# Fitting a two-helix minibinder to an Hpt domain

How can a small protein cover greasy side chains while accommodating the charges around them? This site on the Hpt domain-containing protein from Sinomicrobium poses that problem. Its helices present leucine, valine and phenylalanine alongside lysine, arginine and histidine, and a nearby loop carries aspartates.

Target sequence: MPYSLEKLEELSDGDRDFITSVVSVFVEETPADMKELEQAVQTGDFDAIYRHAHKIKPNVDLLGMEETTSLIRVLETKAKEHTDISGIKGMYAEVKEQIREVITELKTDFAL

The binder has 64 residues, with two helices joined by a loop.

Starting design: NNESKEEFEARYKRDVKRLKKNLKTLEEMIEEDKGPGYDLDFFYMVKDYILMKLEEAEEEKRNQ

In silico complex, binder last:
């Protein structure tokens, strides 16, 4: 499955109204965060890439997106080192598609 | 009432222990992710929720 509620369920004792609130914020705000990251990647601004990737990372981790989290960690590290913009672009494309799929499924699963 | 004072105290201790463990887990996630661009709105939502549940438990204890 592209996401997991296990961490949120543990932290909230399975409170569905609260979990829905967290999911709603993710769905509403993450596209803008991804747009900022995309602009940074397009300009090759490593410091901005690092900042925006760092902001997104904990949110995808909380939703159990293991591959996406791993990609963002590597992308973040390359950005911190100011290296490998080609690799960053490739990993960004994968992250973007994975987040798009999760948002689509969250909207369906939570009737958003 | 179906719950004795001893049963309430045991449940209270168990619930508070679990909430504090969850808060510590969240705080460790926050600490691992500190850096430039640090924006914890998501984690602050979860933190505020856990703190609210702790306050509810304390209020219940005061009213026993």

All structures and binding outcomes here are computed predictions, and none comes from an experiment. Each trial edits the best design so far, called the reference, and is compared with it. The first reference is the starting design, whose placement on the target is uncertain.

## The binder's helices and their connecting loop

Trial 1. What happens with K21Y/Y49L, one edit in each binder helix?

Result: The variant ranks lower, and the start remains the reference. Helix 1 trades a positive charge for an aromatic ring, while helix 2 loses a ring and its hydroxyl. Neither design is placed reliably, so contacts cannot explain the drop.

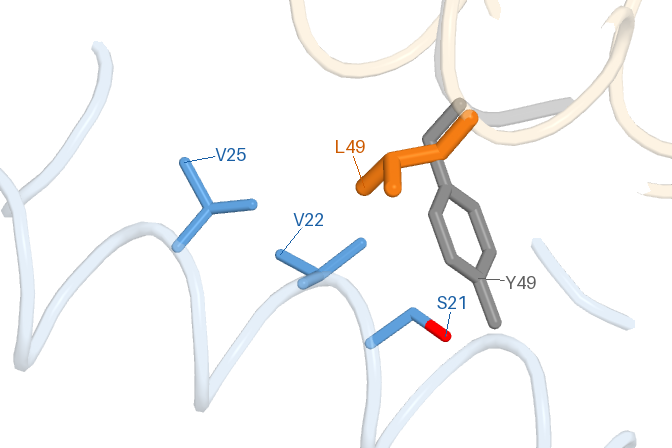
Y49L near target Ser21, Val22 and Val25, with the old binder laid onto the new pose; in close-ups the old side chain is gray, the new one orange and target residues blue. Each close-up shows one of several predicted models, with close polar atoms joined by dashes; only those that persist from model to model count as bonds in the text.

Trial 2. Does D33N/G37E, which removes a negative charge from helix 1 and adds one to the loop, make a difference?

Result: The ranking stays about level, and the edits are not kept. The binder's position remains too uncertain to assign contacts to either residue.

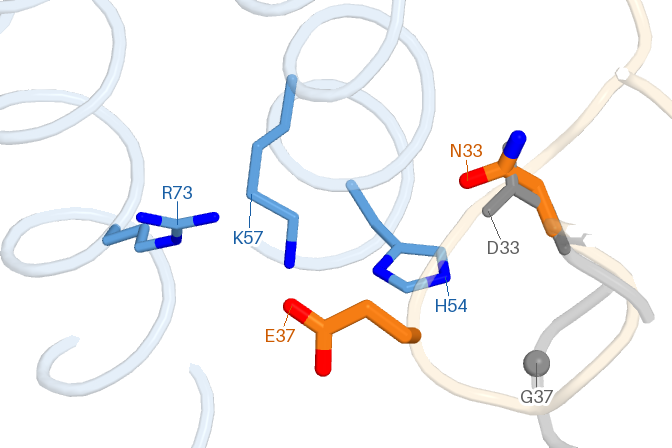
D33N/G37E near target His54, Lys57 and Arg73, with the old binder laid onto the new pose.

Trial 3. What does F42I do in helix 2?

Result: The modelled interaction gets far stronger, and this variant becomes the reference. The binder now takes a defined position, with its Ile42 nestled against target Val25, Phe26 and Asn59. Both side chains are hydrophobic, so shape is the likely cause: a compact, branched group may fit where a broad ring cannot.

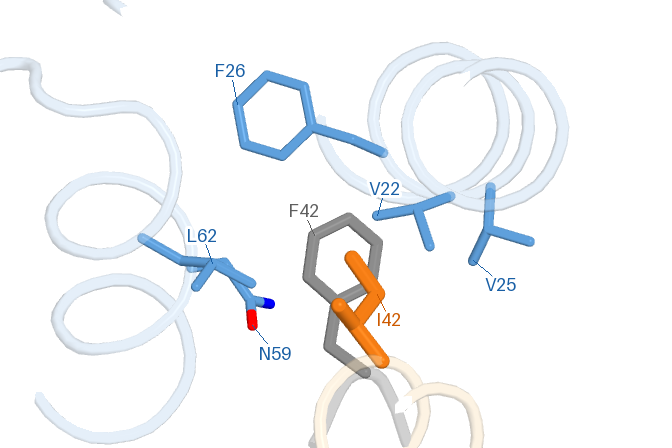
F42I among target Val22, Val25, Phe26, Asn59 and Leu62.

Trial 4. How does the loop edit P36W fare?

Result: The variant is expected to be a weaker binder, so Pro36 stays. Binder Pro36 rests against target Tyr50, whereas tryptophan lies against target Arg51. Binder Asp39 also loses its packing and salt bridge with target Lys55, and binder Arg18 its packing with target Asp13. Replacing a small, rigid residue with a bulky one may shift the loop and the binder with it.

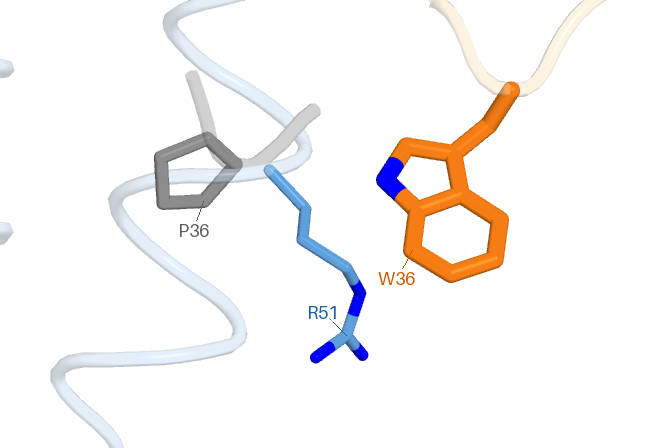
P36W beside target Arg51, with the old binder laid onto the new pose.

## Helix 2 and the charged borders of the site

Trial 5. What follows from D41I in helix 2?

Result: Predicted affinity is essentially unchanged, and the reference keeps Asp41. That binder aspartate sits near target Glu29, another negative charge. Isoleucine removes the pairing but only grazes target Val25, while binder Met45 gains contact with target Phe18. Relieving this apparent repulsion seems to be worth little by itself.

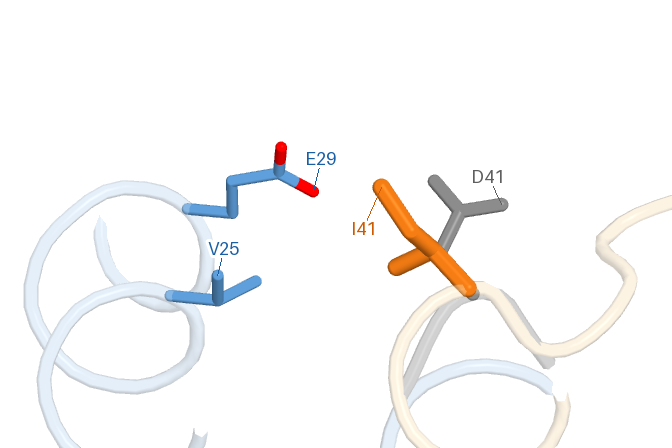
D41I beside target Val25 and Glu29.

Trial 6. What is the effect of Y49M, further along helix 2?

Result: The edit is predicted to destabilize the complex and is dropped. Binder Tyr49 lies against target Ser12, Asp15 and Phe18, and hydrogen bonds to Asp15 and the Ser12 backbone. Methionine still meets Ser12 and Phe18 but forms neither bond, which probably accounts for the cost. Binder Arg18 also loses its packing with target Asp13. A new salt bridge from binder Lys53 to target Asp15, and contact between binder Met45 and target Phe18, do not compensate.

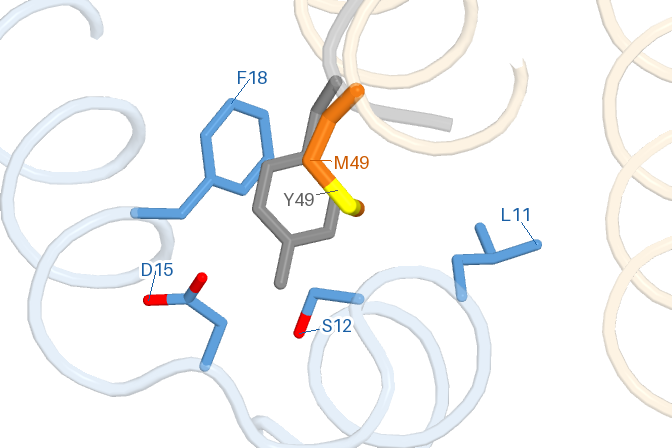
Y49M with target Leu11, Ser12, Asp15 and Phe18.

Trial 7. Where does K34A/F43Y, in the loop and helix 2, rank?

Result: It ranks lower, leaving the reference as it is. The backbone hydrogen bond from binder position 34 to target His54 survives with alanine. Binder Phe43 lies against target Pro58 and Leu62, but the more polar tyrosine finds no lasting partner. Binder Asp39 also parts from target Lys55, and binder Asp33 approaches the like charge of target Asp61. These changes may outweigh new contacts from binder Gly35 to target His54 and binder Tyr38 to target Arg51, though neither edit is tested alone.

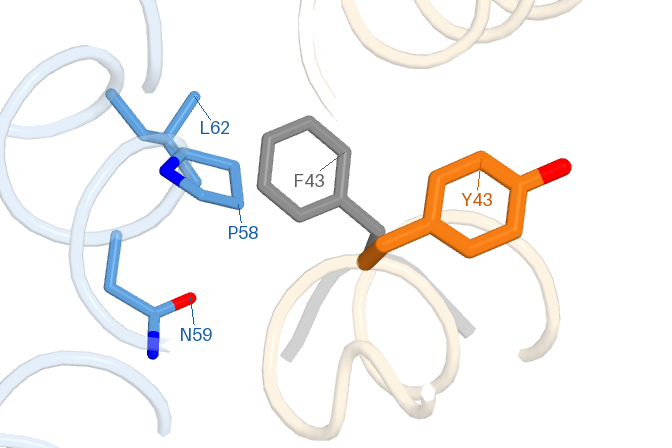
F43Y beside target Pro58, Asn59 and Leu62.

Trial 8. What comes of D39Y/Y49Q, again in the loop and helix 2?

Result: The pair is expected to reduce affinity sharply and is discarded. The binder can no longer be placed with confidence. An uncharged Tyr39 cannot keep the salt bridge to target Lys55, and Gln49 lacks the ring that meets target Phe18. Either loss, or both, could be responsible.

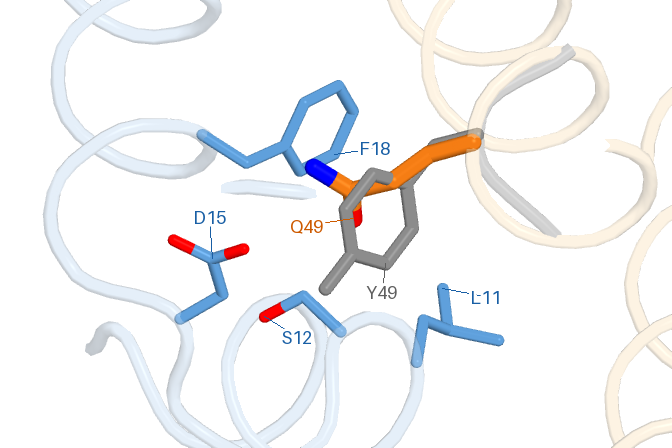
Y49Q near target Leu11, Ser12, Asp15 and Phe18, with the variant laid onto the earlier design's pose.

Trial 9. How does the helix 2 pair D41E/Y49M compare?

Result: The modelled interaction gets weaker, and neither edit is kept. Binder Glu41 remains close to the negative charge of target Glu29. Met49 again gives up the tyrosine's hydrogen bonds, while binder Met45 and Lys53 gain the same contacts as in trial 6. Since Y49M alone also ranks lower, it is the likelier cause.

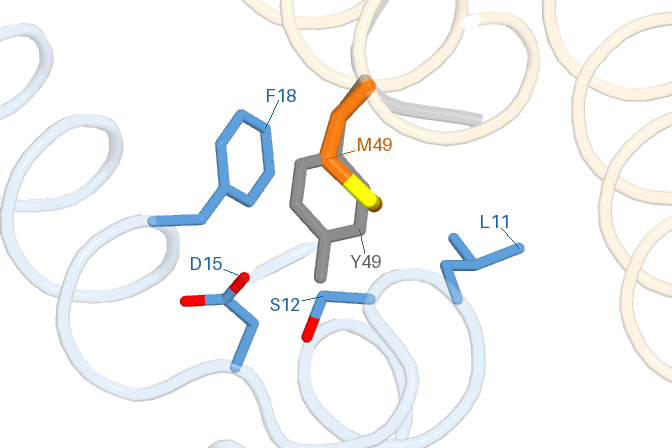
Y49M beside target Leu11, Ser12, Asp15 and Phe18.

Trial 10. What happens when N22L/F43V alters both helices?

Result: This variant ranks far lower and is set aside. In the reference, binder Asn22 hydrogen bonds to the backbone of target Glu10 and leans on target Leu11. A leucine side chain cannot make that bond, and Val43 has less reach than phenylalanine toward target Pro58 and Leu62. The variant has no dependable placement, and the two effects cannot be separated.

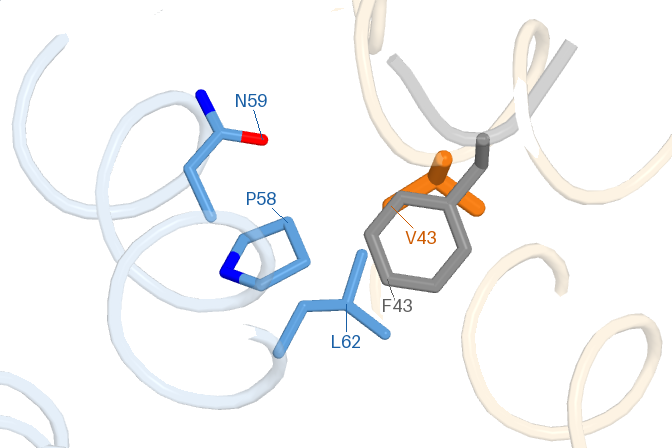
F43V with target Pro58, Asn59 and Leu62.

## Around target His54, Lys55 and Pro58

Trial 11. Does D39E, which lengthens an acidic side chain in the loop, matter?

Result: The variant is expected to bind about as well, and Asp39 stays. Either binder residue lies against target Lys55 and forms a salt bridge with it. The flexible lysine can probably accommodate both lengths.

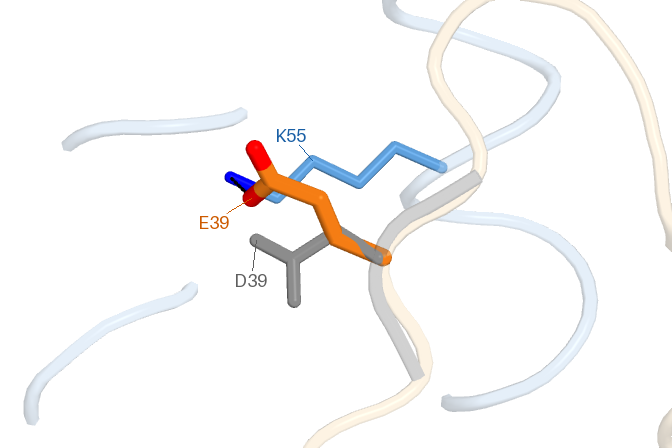
D39E beside target Lys55.

Trial 12. What about Y38S, at the neighboring loop position?

Result: The edit is expected to enhance affinity, and it joins F42I in the reference. Binder Tyr38 has no persistent contact with the target, while serine just brushes target His54. So light a touch hardly explains the gain, although a small polar residue may let the loop settle more easily.

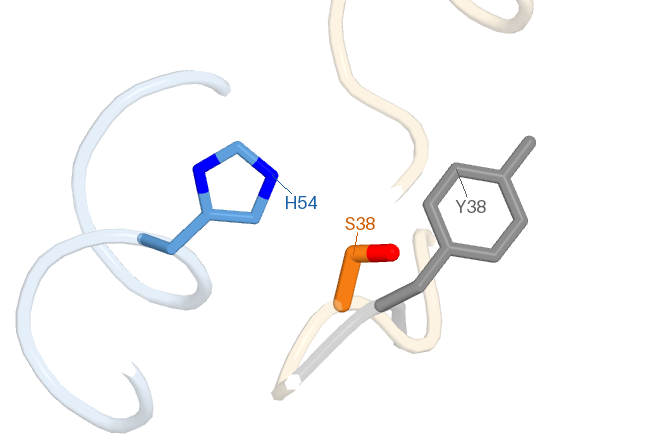
Y38S beside target His54.

Trial 13. What does D41I/F43E, which moves a negative charge along helix 2, do?

Result: The pair is predicted to stabilize the complex, and both edits enter the reference. Binder Ile41 ends the like-charge pairing with target Glu29 and skims Val25. Glu43 makes only glancing contact with target Pro58 and Leu62, but binder Met29 now settles against Leu62. Binder Leu40 loses its packing with target Pro58, as does binder Asp39 with target Lys55, though that salt bridge remains.

D41I alone makes little difference on an earlier reference, which points to F43E or the combination. The contacts do not clearly explain the gain, but a ring at position 43 appears dispensable.

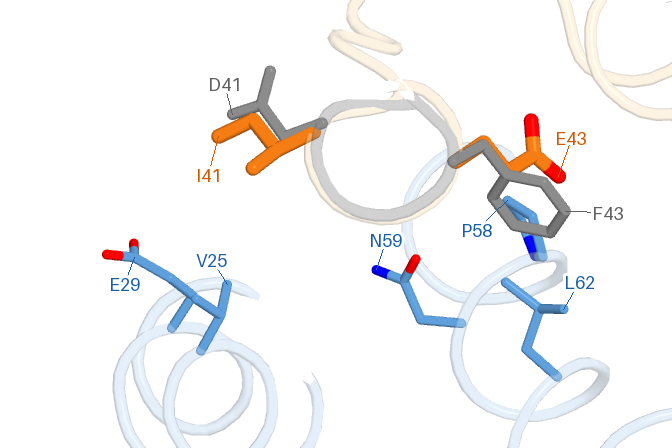
D41I/F43E with target Val25, Glu29, Pro58, Asn59 and Leu62.

## Along the helix faces

Trial 14. How does Y49F/I50Y, at adjacent helix 2 positions, fare?

Result: The variant is expected to be a much weaker binder and is not carried forward. Binder Phe49 still lies against target Ser12, Asp15 and Phe18, but without the hydroxyl the hydrogen bonds disappear. Binder Tyr50 presses against target Leu11 and hydrogen bonds to its backbone, where isoleucine scarcely reaches that residue. Meanwhile, binder Asn22 loses target Glu10 and Leu11, and binder Met29 loses target Leu62. The missing hydroxyl and crowding by the new ring may both contribute.

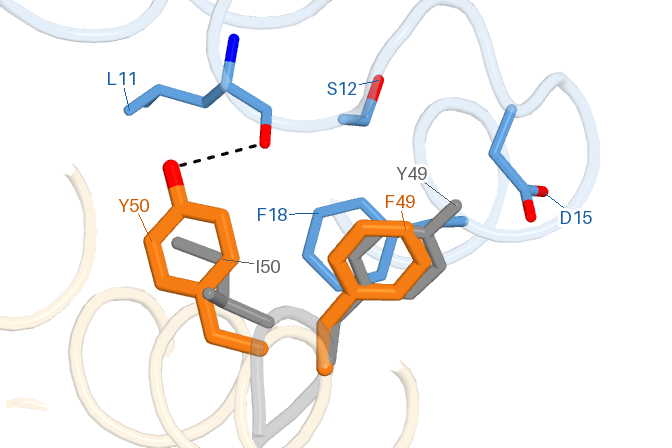
Y49F/I50Y with target Leu11, Ser12, Asp15 and Phe18.

Trial 15. What is the effect of D33H in helix 1?

Result: The design ranks lower, so Asp33 stays. Both binder residues make a backbone hydrogen bond to target His54 and sit against Pro58, leaving the drop unexplained by contacts. An acid may suit the nearby target lysines better, but that is tentative, since D33N/G37E changes little in the poorly placed starting design.

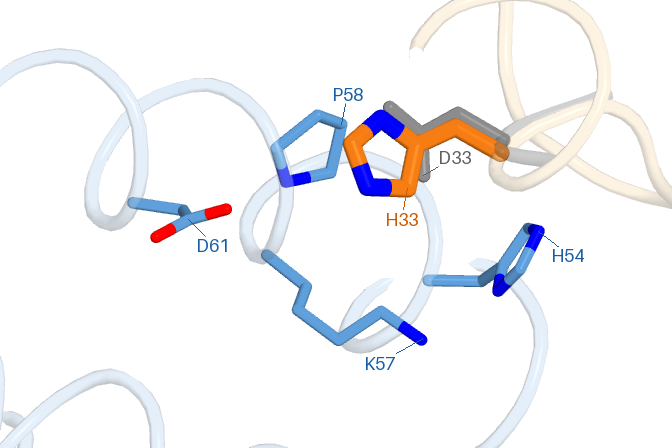
D33H among target His54, Lys57, Pro58 and Asp61.

Trial 16. Does V46I/I50L, a pair of conservative edits in helix 2, shift the ranking?

Result: The modelled interaction holds about steady, and the reference is retained. Binder Ile46 keeps valine's contacts with target Leu11 and Phe18 and also reaches Leu62. Leu50, like isoleucine, only grazes target Leu11. This patch seems to accept similar aliphatic side chains without rewarding the extra contact.

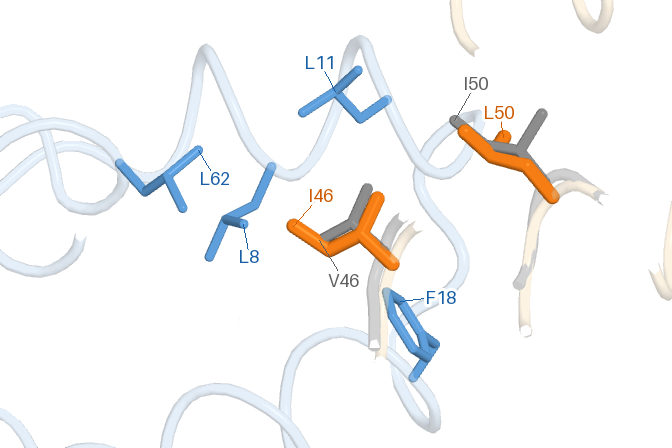
V46I/I50L with target Leu8, Leu11, Phe18 and Leu62.

Trial 17. What follows from A10K/M52R, which adds a positive charge to each helix?

Result: Expected affinity hardly moves, and the edits are not adopted. Neither binder position engages the target consistently before or after, which probably explains why the charges matter so little.

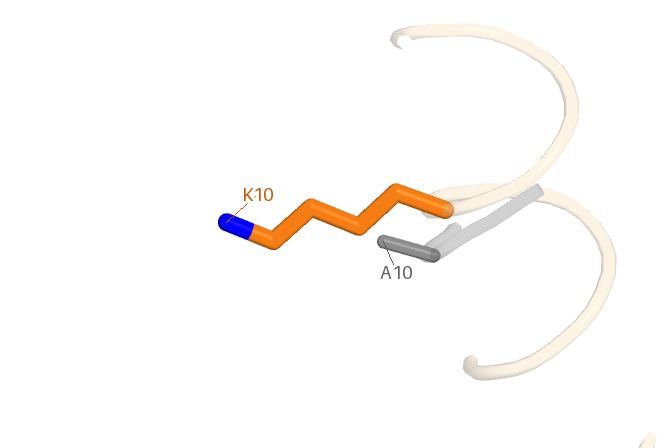
A10K, with no target residue close enough to be drawn.

## The whole interface

The best design overall is the reference from trial 13. It carries Y38S/D41I/F42I/F43E, ranks far higher than the start and has a confidently predicted interface.

Final design: NNESKEEFEARYKRDVKRLKKNLKTLEEMIEEDKGPGSDLIIEYMVKDYILMKLEEAEEEKRNQ

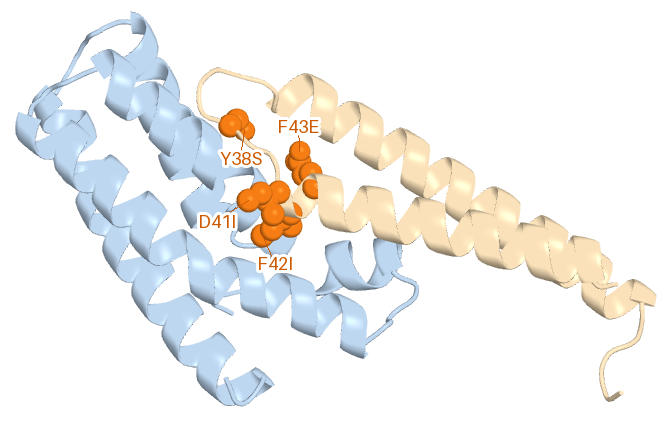
The final complex, with the target pale blue, the binder pale orange and the side chains that differ from the start as orange spheres.

What does this target want from a binder? The predictions favor a hydrophobic strip along helix 2, centered on a compact, branched residue at position 42. Binder Ile42 meets target Val22, Val25, Phe26 and Asn59. Binder Met45 covers target Ser21, Val22 and Val25, and valine or isoleucine at position 46 meets target Leu11 and Phe18. At position 49 they favor tyrosine, which combines ring packing with hydrogen bonds to target Ser12 and Asp15. Every variant that replaces it ranks lower, though only methionine is tested alone.

Around that strip, the favored design pairs binder Arg18 with target Asp13, binder Asn22 with the target Glu10 backbone, and an acid at binder position 39 with target Lys55. Binder Met29 rests on target Leu62, while binder Asp33 and Lys34 make backbone hydrogen bonds to target His54. The predictions also favor proline at binder position 36, serine at 38, and Ile41 together with Glu43.

They disfavor phenylalanine at 42, tryptophan at 36, histidine at 33, and combinations that sacrifice the hydrogen bonds of binder Asn22 or Tyr49, even when new contacts appear elsewhere.